Designing a nanobody against ribosomal protein uL24

The starting design was a 115-residue nanobody (VHH) directed at large ribosomal subunit protein uL24 from Spirochaetota.

Target: MKIRKNDEVIVVSGSDKGRRGKVLRVFPAKERVLVQGVNLIKKTVKKNQEYPNGTILEKEASIHISNVMLFCPKLNKGVRVEFFVDNEGNKKRKAKGSDYIFE

Starting design: QVQLVESGGGLVQAGGSLRLSCAASGFTIKDSFTYWYRQAPGKEREWVAAINTGNGRTEYADSVKGRFTISRDNAKNTVYLQMNSLKPEDTAVYYCYVNYYGQYWGQGTQVTVSA

Backbone model:
């Protein structure tokens, strides 16, 4: 899967289009991701030690990977990814159309 | 509330050094992507450097590679830009940018490099 935890992505479709965020979790089998601050849903939290009166929290719900692209700060946009093997034999991800390398 | 405060700009002669700071409050800066941008008069804002969340990997624009170093001090919740071997073409307003549940910009700090 070309999108990994801790990548910065940009949302390319839907109500969150244009929003950038960190990938919090990847669900490879479902082709979905959790992106920080994206697709927020409200969850009611009942009384507990942290919230003695209960509360409503916002949490990310997953989105399909087709709705995001890796964000390249050099090009200031979402980019497609190319895989290559560097001089040391390590597989790397490169922004298509740039020499920018993702970790 | 999320706040970013840049400091460390000023007037310096070519070949000199400055260290810019971006002090963050209202969130933990290591959990965000932090970028430095700059804008010279009459030009578009351009990306200068990035420090990645998680692994702390750094990236630089070609025009500053080998001269500028971005770093993060998690104890002080601050990102730095060490600028060495400064040139007149580095003259610009330098902006700190953070993505953390939203996009936040500092107000900028002026860097002026005289010949």
């Amino acid at each position: 899967m070309k999108i990994r935890k801790n990548d910065e992505v940009i949302v390319v479709s839907g109500s969150d289009k244009g929003r950038r965020g960190k990938v919090l979790r990847v669900f490879p089998a479902k082709e979905r991701v959790l992106v920080q601050g994206v697709n927020l849903i409200k969850k009611t939290v009942k009384k507990n030690q942290e919230y003695p009166n209960g509360t409503i929290l916002e949490k990310e719900a997953s989105i399909h990977i087709s709705n995001v692209m890796l964000f390249c700060p050099k090009l200031n946009k979402g980019v497609r990814v190319e895989f290559f093997v560097d001089n040391e034999g390590n597989k790397k991800r490169k922004a298509k159309g740039s020499d920018y390398i993702f970790e | 509330q999320v706040q970013l405060v840049e400091s460390g700009g000023g007037l310096v002669q070519a070949g000199g050094s400055l260290r810019l700071s971006c002090a963050a409050s209202g969130f933990t800066i290591k959990d965000s992507f932090t970028y430095w941008y700059r804008q010279a008069p009459g030009k578009e804002r351009e990306w200068v450097a990035a420090i990645n969340t998680g692994n702390g990997r750094t990236e630089y624009a070609d025009s500053v590679k080998g001269r500028f170093t971005i770093s993060r001090d998690n104890a002080k919740n601050t990102v730095y830009l060490q600028m060495n071997s400064l040139k007149p073409e580095d003259t610009a307003v330098y902006y700190c940018y953070v993505n953390y549940y939203g996009q936040y910009w500092g107000q900028g700090t002026q860097v002026t490099v005289s010949a």

All structures and binding outcomes here were computed, and none was measured. Numbering is sequential along each chain, without an antibody scheme.

The binder's CDR1 lay across target Asp7, Glu8 and Lys22, and its CDR3 met target Arg20, Gln36, Gly37 and Glu60. CDR2 reached the target's C-terminal stretch, Tyr100 to Glu103. In the binder's framework, Trp47 packed against target Pro73, Lys74 and Tyr100, while Asp62 paired with target Lys74. Each mutant was made from, and compared with, the best design so far, called the template. All mutations were in the binder.

1. The first mutant combined p.Phe33Lys and p.Tyr101Ile. Phe33 had packed against target Asp7, Glu8 and Lys22, while Tyr101 had rested on target Gln36 and Gly37 and hydrogen-bonded to target Glu60. After these mutations, the binder showed a large predicted loss in affinity. No reliable pose emerged. Removing two aromatic rings may have cost too much packing, even with acidic partners available for the lysine.

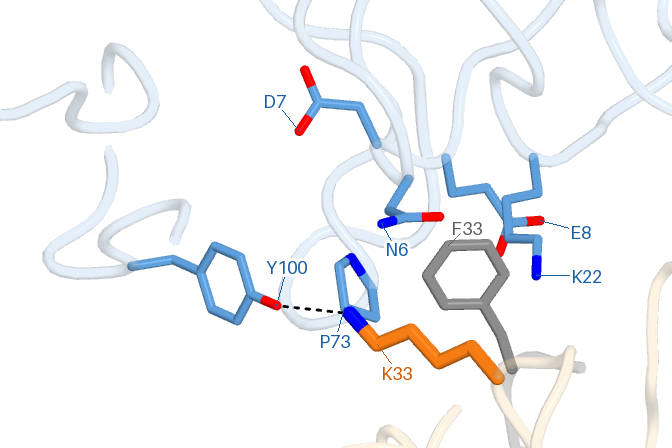
The p.Phe33Lys site near target Asp7, Glu8 and Lys22, with the old side chain gray, the new one orange and target residues blue. Only one of the repeated predictions is pictured each time, with dashes for its possible hydrogen bonds; a bond that most other predictions lack is treated as absent in the text.

2. Next came p.Asp31Asn and p.Asn99Thr. The backbone of Asp31 had hydrogen-bonded to target Lys22, and Asn99 had packed on target Arg20 and bonded to its backbone. Grafting the pair onto the template loosened its predicted grip. The complex could not be placed with confidence, but the shorter, branched threonine may have been unable to reach that backbone.

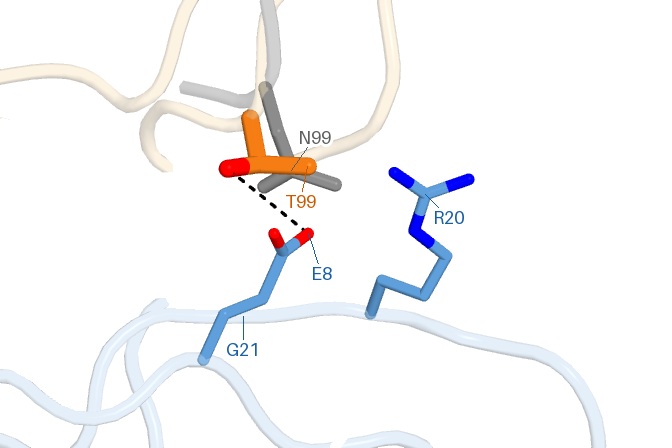
The p.Asn99Thr site with target Glu8, Arg20 and Gly21.

3. The mutations p.Tyr97Asp and p.Asn99Gln altered two CDR3 residues that both packed on and hydrogen-bonded to target Arg20. This mutant was about level with the template in predicted binding and was not kept. Asp97 formed a salt bridge with the arginine, and Gln99 preserved the backbone bond while also reaching target Glu8 and Gly21. Binder Asp31 lost its bond to target Lys22, so gains and losses may have cancelled.

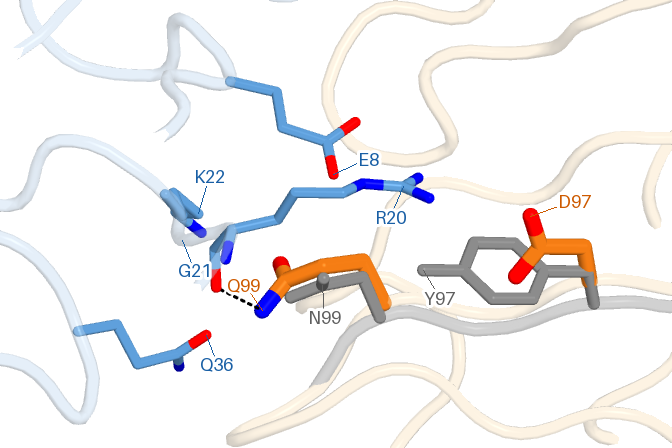
The p.Tyr97Asp and p.Asn99Gln sites with target Glu8, Arg20 and Gly21.

4. Here p.Asp31Asn, beside target Lys22, was paired with p.Tyr101Arg, which replaced the ring lying on target Gln36 and Gly37. Predicted binding was sharply down against the template. No dependable pose was found. Arginine could in principle pair with target Glu60, but may have been a poor substitute for a flat ring over a glycine.

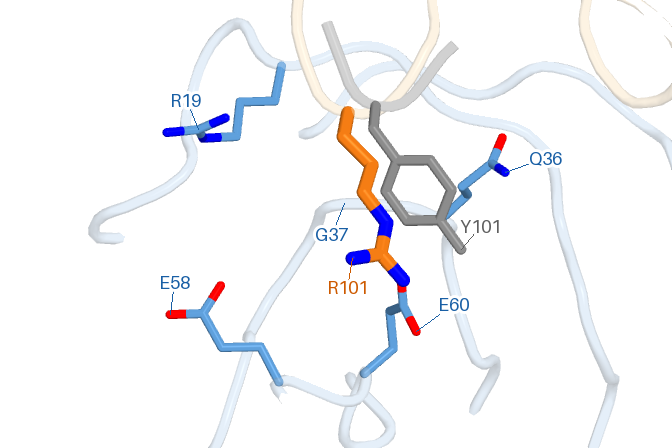
The p.Tyr101Arg site with target Gln36, Gly37 and Glu60.

5. This mutant carried p.Tyr35Leu and p.Tyr100Leu. Binder Tyr35 had hydrogen-bonded to target Glu8 and packed on target Pro73, whereas binder Tyr100 only grazed target Gln36. The mutations rendered the binder far less potent in the prediction, and its position was uncertain. Leucine's side chain cannot hydrogen-bond to a glutamate, which made position 35 a plausible cause.

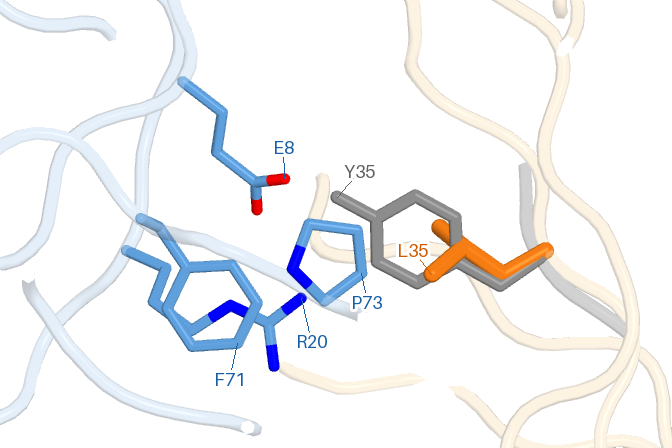
The p.Tyr35Leu mutant laid onto the template's pose, with target Glu8 and Pro73.

6. The next pair was p.Arg57His and p.Gln103Glu. Arg57 in CDR2 had bonded to the backbone of target Ile101 and Phe102, packed on target Ile101 and Glu103, and formed a salt bridge with the latter. Binder Gln103 had brushed target Gly18 and Arg20. As a result of the pair, much predicted affinity was gained, and this mutant became the template. His57 kept the packing and the bond to target Ile101, binder Glu59 added a bond to the same residue's backbone, and binder Glu103 formed a salt bridge with target Arg20. The compact histidine may have let CDR2 settle better, although neither mutation was tested alone.

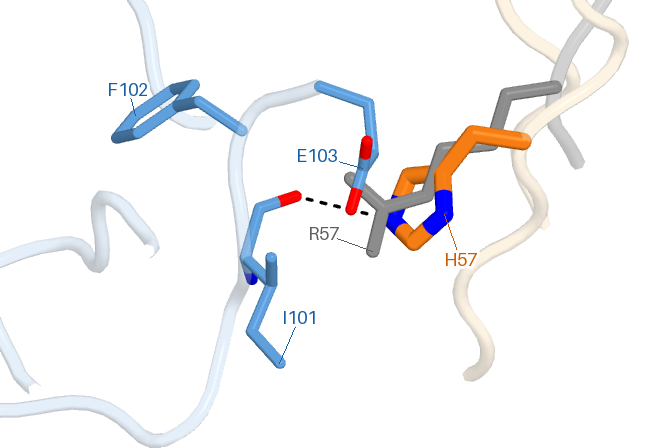
The p.Arg57His site with target Ile101, Phe102 and Glu103.

7. The mutation p.Ala50Ser changed a residue at the fringe of target Tyr100, while p.Glu103Gln neutralized the binder's new partner for target Arg20. After both, the binder showed a large loss in expected affinity. Gln103 merely packed on the arginine, Ser50 remained marginal, and binder His57 stopped packing on target Ile101. The charge probably helped in this template, but the serine could also have disturbed CDR2.

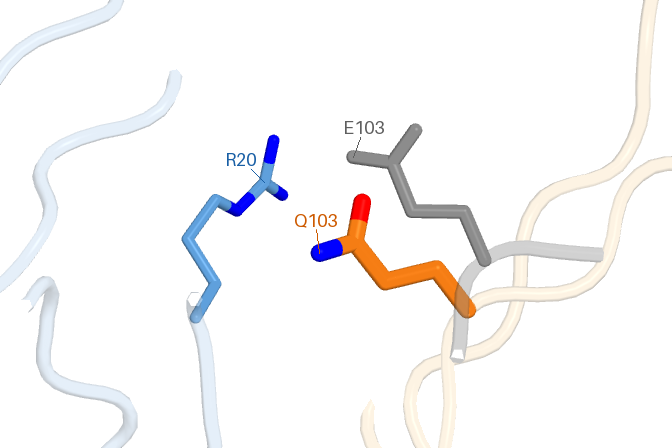
The p.Glu103Gln site with target Arg20.

8. In this mutant, p.Phe33His replaced the ring on target Asn6, Asp7 and Glu8, and p.Gly54Asn added a side chain where there had been no steady contact. Grafting them onto the template improved its predicted grip, and both were carried forward. His33 packed on target Glu8 and hydrogen-bonded to the backbone of target Asn6, which Asn54 only skimmed. Binder Asn52 and Asn55 gained bonds to the backbone of target Glu103. A polar ring and a better-anchored CDR2 apparently outweighed the loss of two links to target Arg20, the hydrogen bond from binder Tyr97 and the salt bridge from binder Glu103.

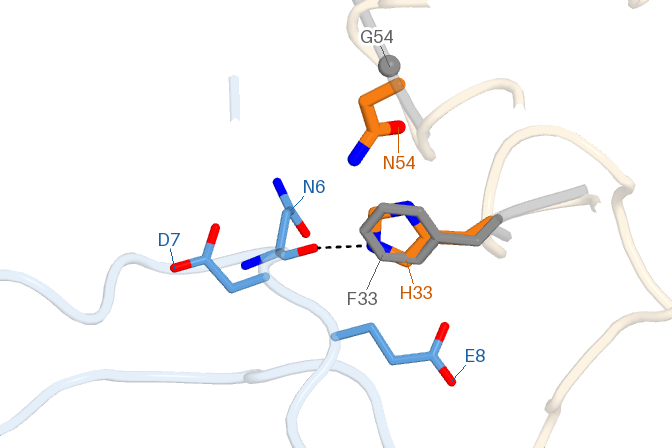
The p.Phe33His and p.Gly54Asn sites with target Asn6, Asp7 and Glu8.

9. Then p.Asp31Asn, at the backbone contact with target Lys22, was combined with p.Tyr97Glu, at a ring packed on target Arg20. The mutant was essentially no different in predicted binding, so the template stood. Asn31 kept the bond, as suited a main-chain contact, and Glu97 traded packing for a salt bridge. This tolerance suggested that the partner mutations had caused the losses in mutants 2 and 4, though their template differed.

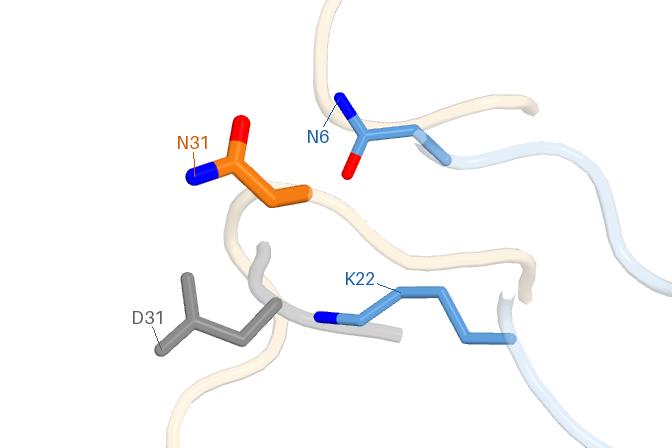
The p.Asp31Asn site with target Asn6 and Lys22.

10. The mutations here were p.Glu59Thr and p.Tyr100Leu. Glu59 had packed on target Tyr100 and Ile101 and bonded to the latter's backbone, while binder Tyr100 lay at the edge of target Gln36. Computed binding was far down against the template. Thr59 bonded to target Tyr100 instead, and binder Asn52, Asn55 and His57 all lost their backbone bonds to the target. The short threonine probably let CDR2 slip, although Leu100, still peripheral, may have contributed.

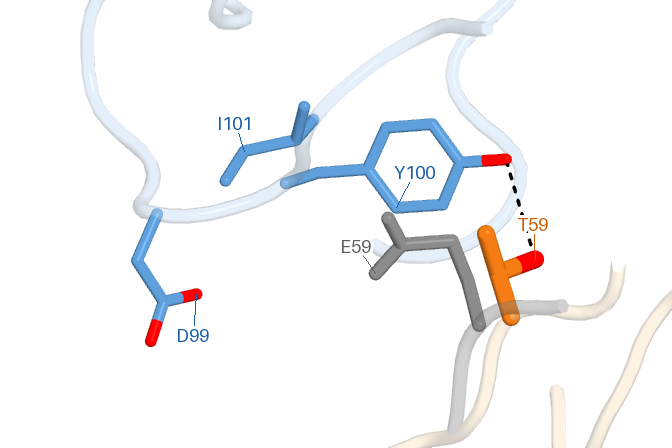
The p.Glu59Thr site with target Asp99, Tyr100 and Ile101.

11. Both p.Thr53Asn and p.His57Ile fell in CDR2. Thr53 had packed on target Asn6 and Lys22, and His57 had lain against target Ile101 and Glu103, bonding to the former's backbone. The pair rendered the binder much less potent in the model. No trustworthy pose resulted, but isoleucine's side chain could not have supplied the histidine's hydrogen bond.

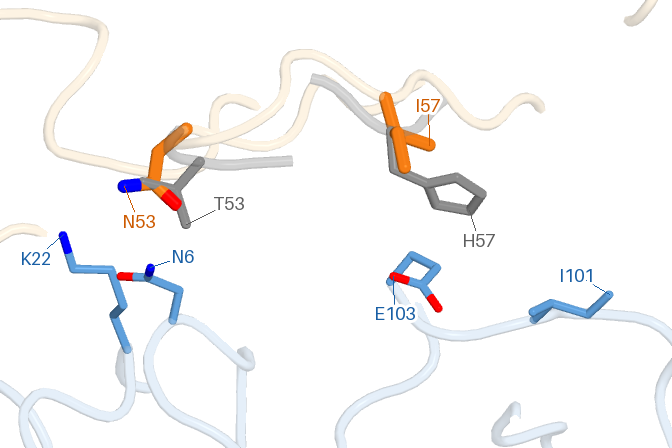
The p.Thr53Asn and p.His57Ile sites with target Asn6, Lys22, Ile101 and Glu103.

12. Next, p.Asn54Thr changed a glancing contact with target Asn6, and p.His57Asn replaced the ring bonded to target Ile101. As a result, much predicted affinity was lost. Thr54 stayed marginal, Asn57 retained only packing on target Glu103, and binder Asn52 and Asn55 lost their bonds to that residue. Polarity alone seemed insufficient at position 57, where the ring's reach and shape may have mattered.

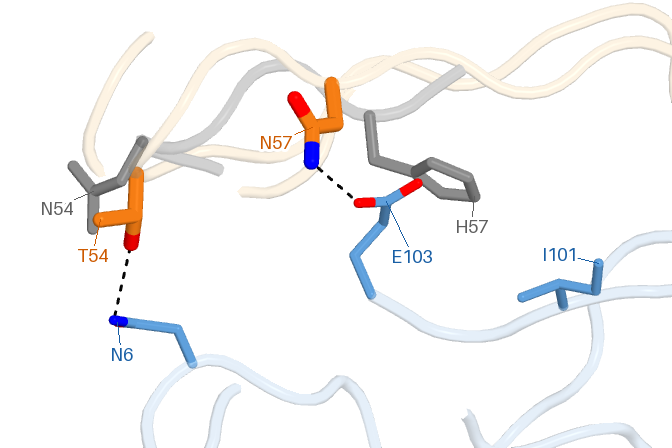
The p.Asn54Thr and p.His57Asn sites with target Asn6, Ile101 and Glu103.

13. This mutant joined p.Tyr35His to p.Thr53Leu. Tyr35 had bonded to target Glu8 and packed on it and target Pro73, while Thr53 had touched target Asn6 and Lys22. After these mutations, the binder showed approximate parity in predicted affinity, and the template was retained. His35 preserved the hydrogen bond and proline contact, and Leu53 kept both packing partners. Each replacement apparently supplied what its site needed.

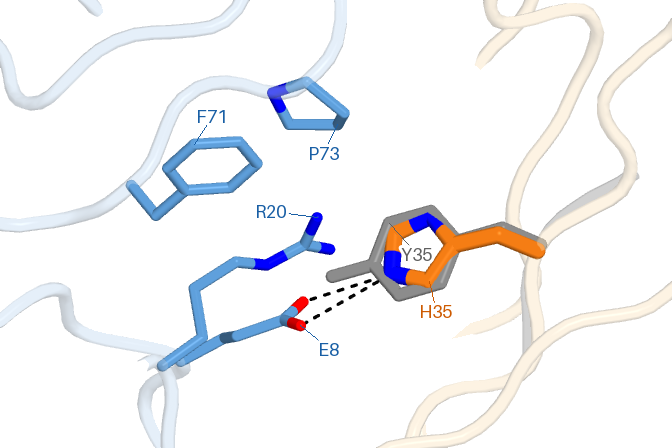
The p.Tyr35His site with target Glu8 and Pro73.

14. The mutation p.Asp31Ser, beside target Lys22, came with p.Glu59Gly, which removed the side chain lying on target Tyr100 and Ile101. Grafting these onto the template greatly loosened its modelled grip. Ser31 kept the backbone bond, but Gly59 made no lasting contact, and binder Asn52 and Asn55 again released target Glu103. Position 59 was the likelier cause.

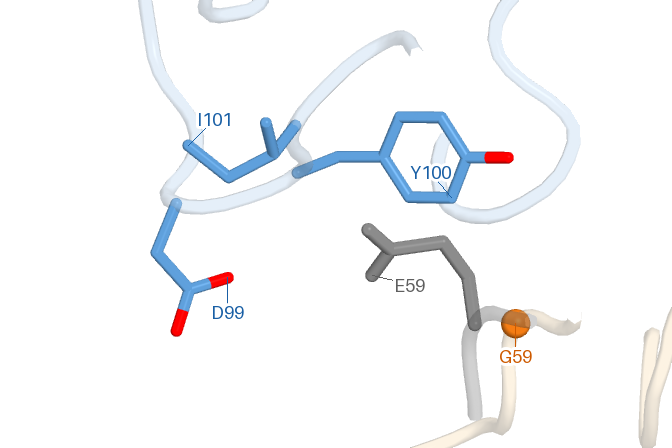
The p.Glu59Gly site with target Asp99, Tyr100 and Ile101.

15. The pair p.Tyr35Arg and p.His57Tyr replaced the rings bonded to target Glu8 and Ile101, respectively. This mutant was predicted to be a far weaker binder than the template. It had no convincing pose to explain why, though both replacements were longer and might have crowded the interface.

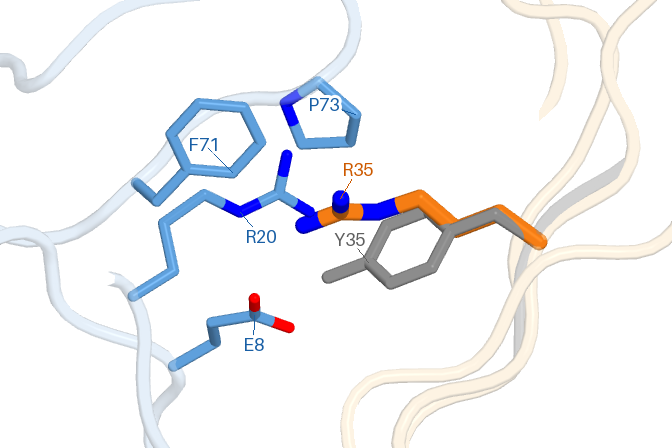
The p.Tyr35Arg mutant laid onto the template's pose, with target Glu8 and Pro73.

16. Here p.His33Asn and p.Glu59Asp shrank the residues bonded to the backbone of target Asn6 and Ile101, respectively. Predicted binding was steeply down. Asn33 bonded to target Glu8 instead, Asp59 switched to target Tyr100, and binder Asn52 and Asn55 lost their hold on target Glu103. Aspartate kept the charge, so geometry may have counted for more at position 59, although the loss of His33 confounded the comparison.

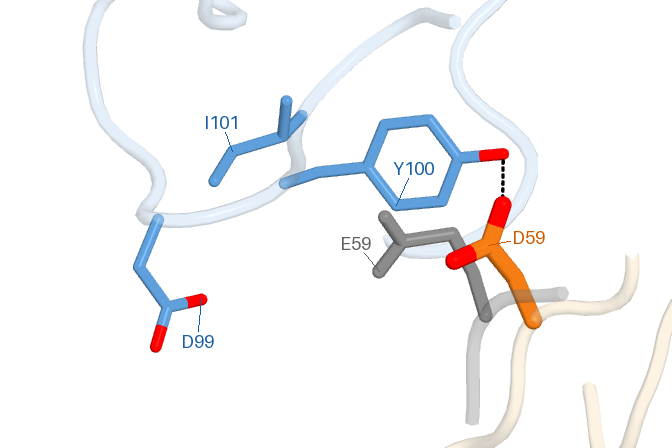
The p.Glu59Asp site with target Asp99, Tyr100 and Ile101.

17. The mutation p.Glu59Asn, at the contact with target Tyr100 and Ile101, was paired with p.Tyr101Glu, at the ring on target Gln36 and Gly37. They rendered the binder less potent in the prediction. Asn59 kept the bond to the backbone of target Ile101, perhaps explaining a milder loss than with threonine, glycine or aspartate there. Binder Glu101 scarcely reached target Gln36, and binder His33 and Tyr35 stopped packing on target Glu8.

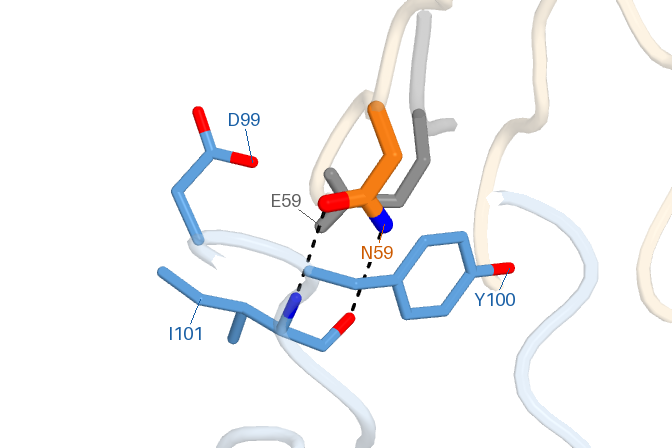
The p.Glu59Asn site with target Asp99, Tyr100 and Ile101.

The best design overall was mutant 8, carrying p.Phe33His, p.Gly54Asn, p.Arg57His and p.Gln103Glu. It had a confidently modelled interface and was predicted to bind far better than the starting design.

Final design: QVQLVESGGGLVQAGGSLRLSCAASGFTIKDSHTYWYRQAPGKEREWVAAINTNNGHTEYADSVKGRFTISRDNAKNTVYLQMNSLKPEDTAVYYCYVNYYGEYWGQGTQVTVSA

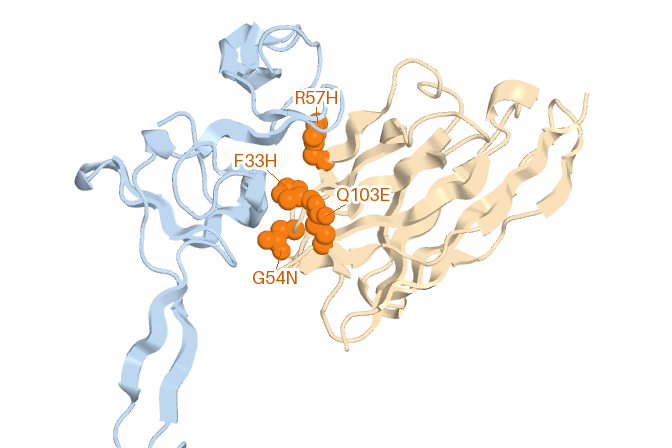
The final complex, with the target pale blue, the binder pale orange and the side chains that differ from the start as orange spheres.

The predictions favored a binder that hydrogen-bonded to the target's exposed backbone, with the caution that mutations always came in pairs. Binder His57 and Glu59 held target Ile101, while binder Asn52 and Asn55 held target Glu103. Across target Asn6, Glu8 and Pro73, polar rings were preferred: histidine at binder position 33, and tyrosine or histidine at 35. Binder Tyr101 covered target Gln36 and Gly37, and the framework contacts of Trp47 and Asp62 persisted untested.

Target Arg20 accepted tyrosine or an acid at binder position 97 and an amide side chain at 99. Glutamate was favored at binder position 103, although its salt bridge was absent from the final model. Binder positions 31 and 53 allowed some variation. The predictions argued against shortening binder Glu59, exchanging His57 for isoleucine, asparagine or tyrosine, or giving up the rings at binder positions 33, 35 and 101, even for a charge that looked complementary.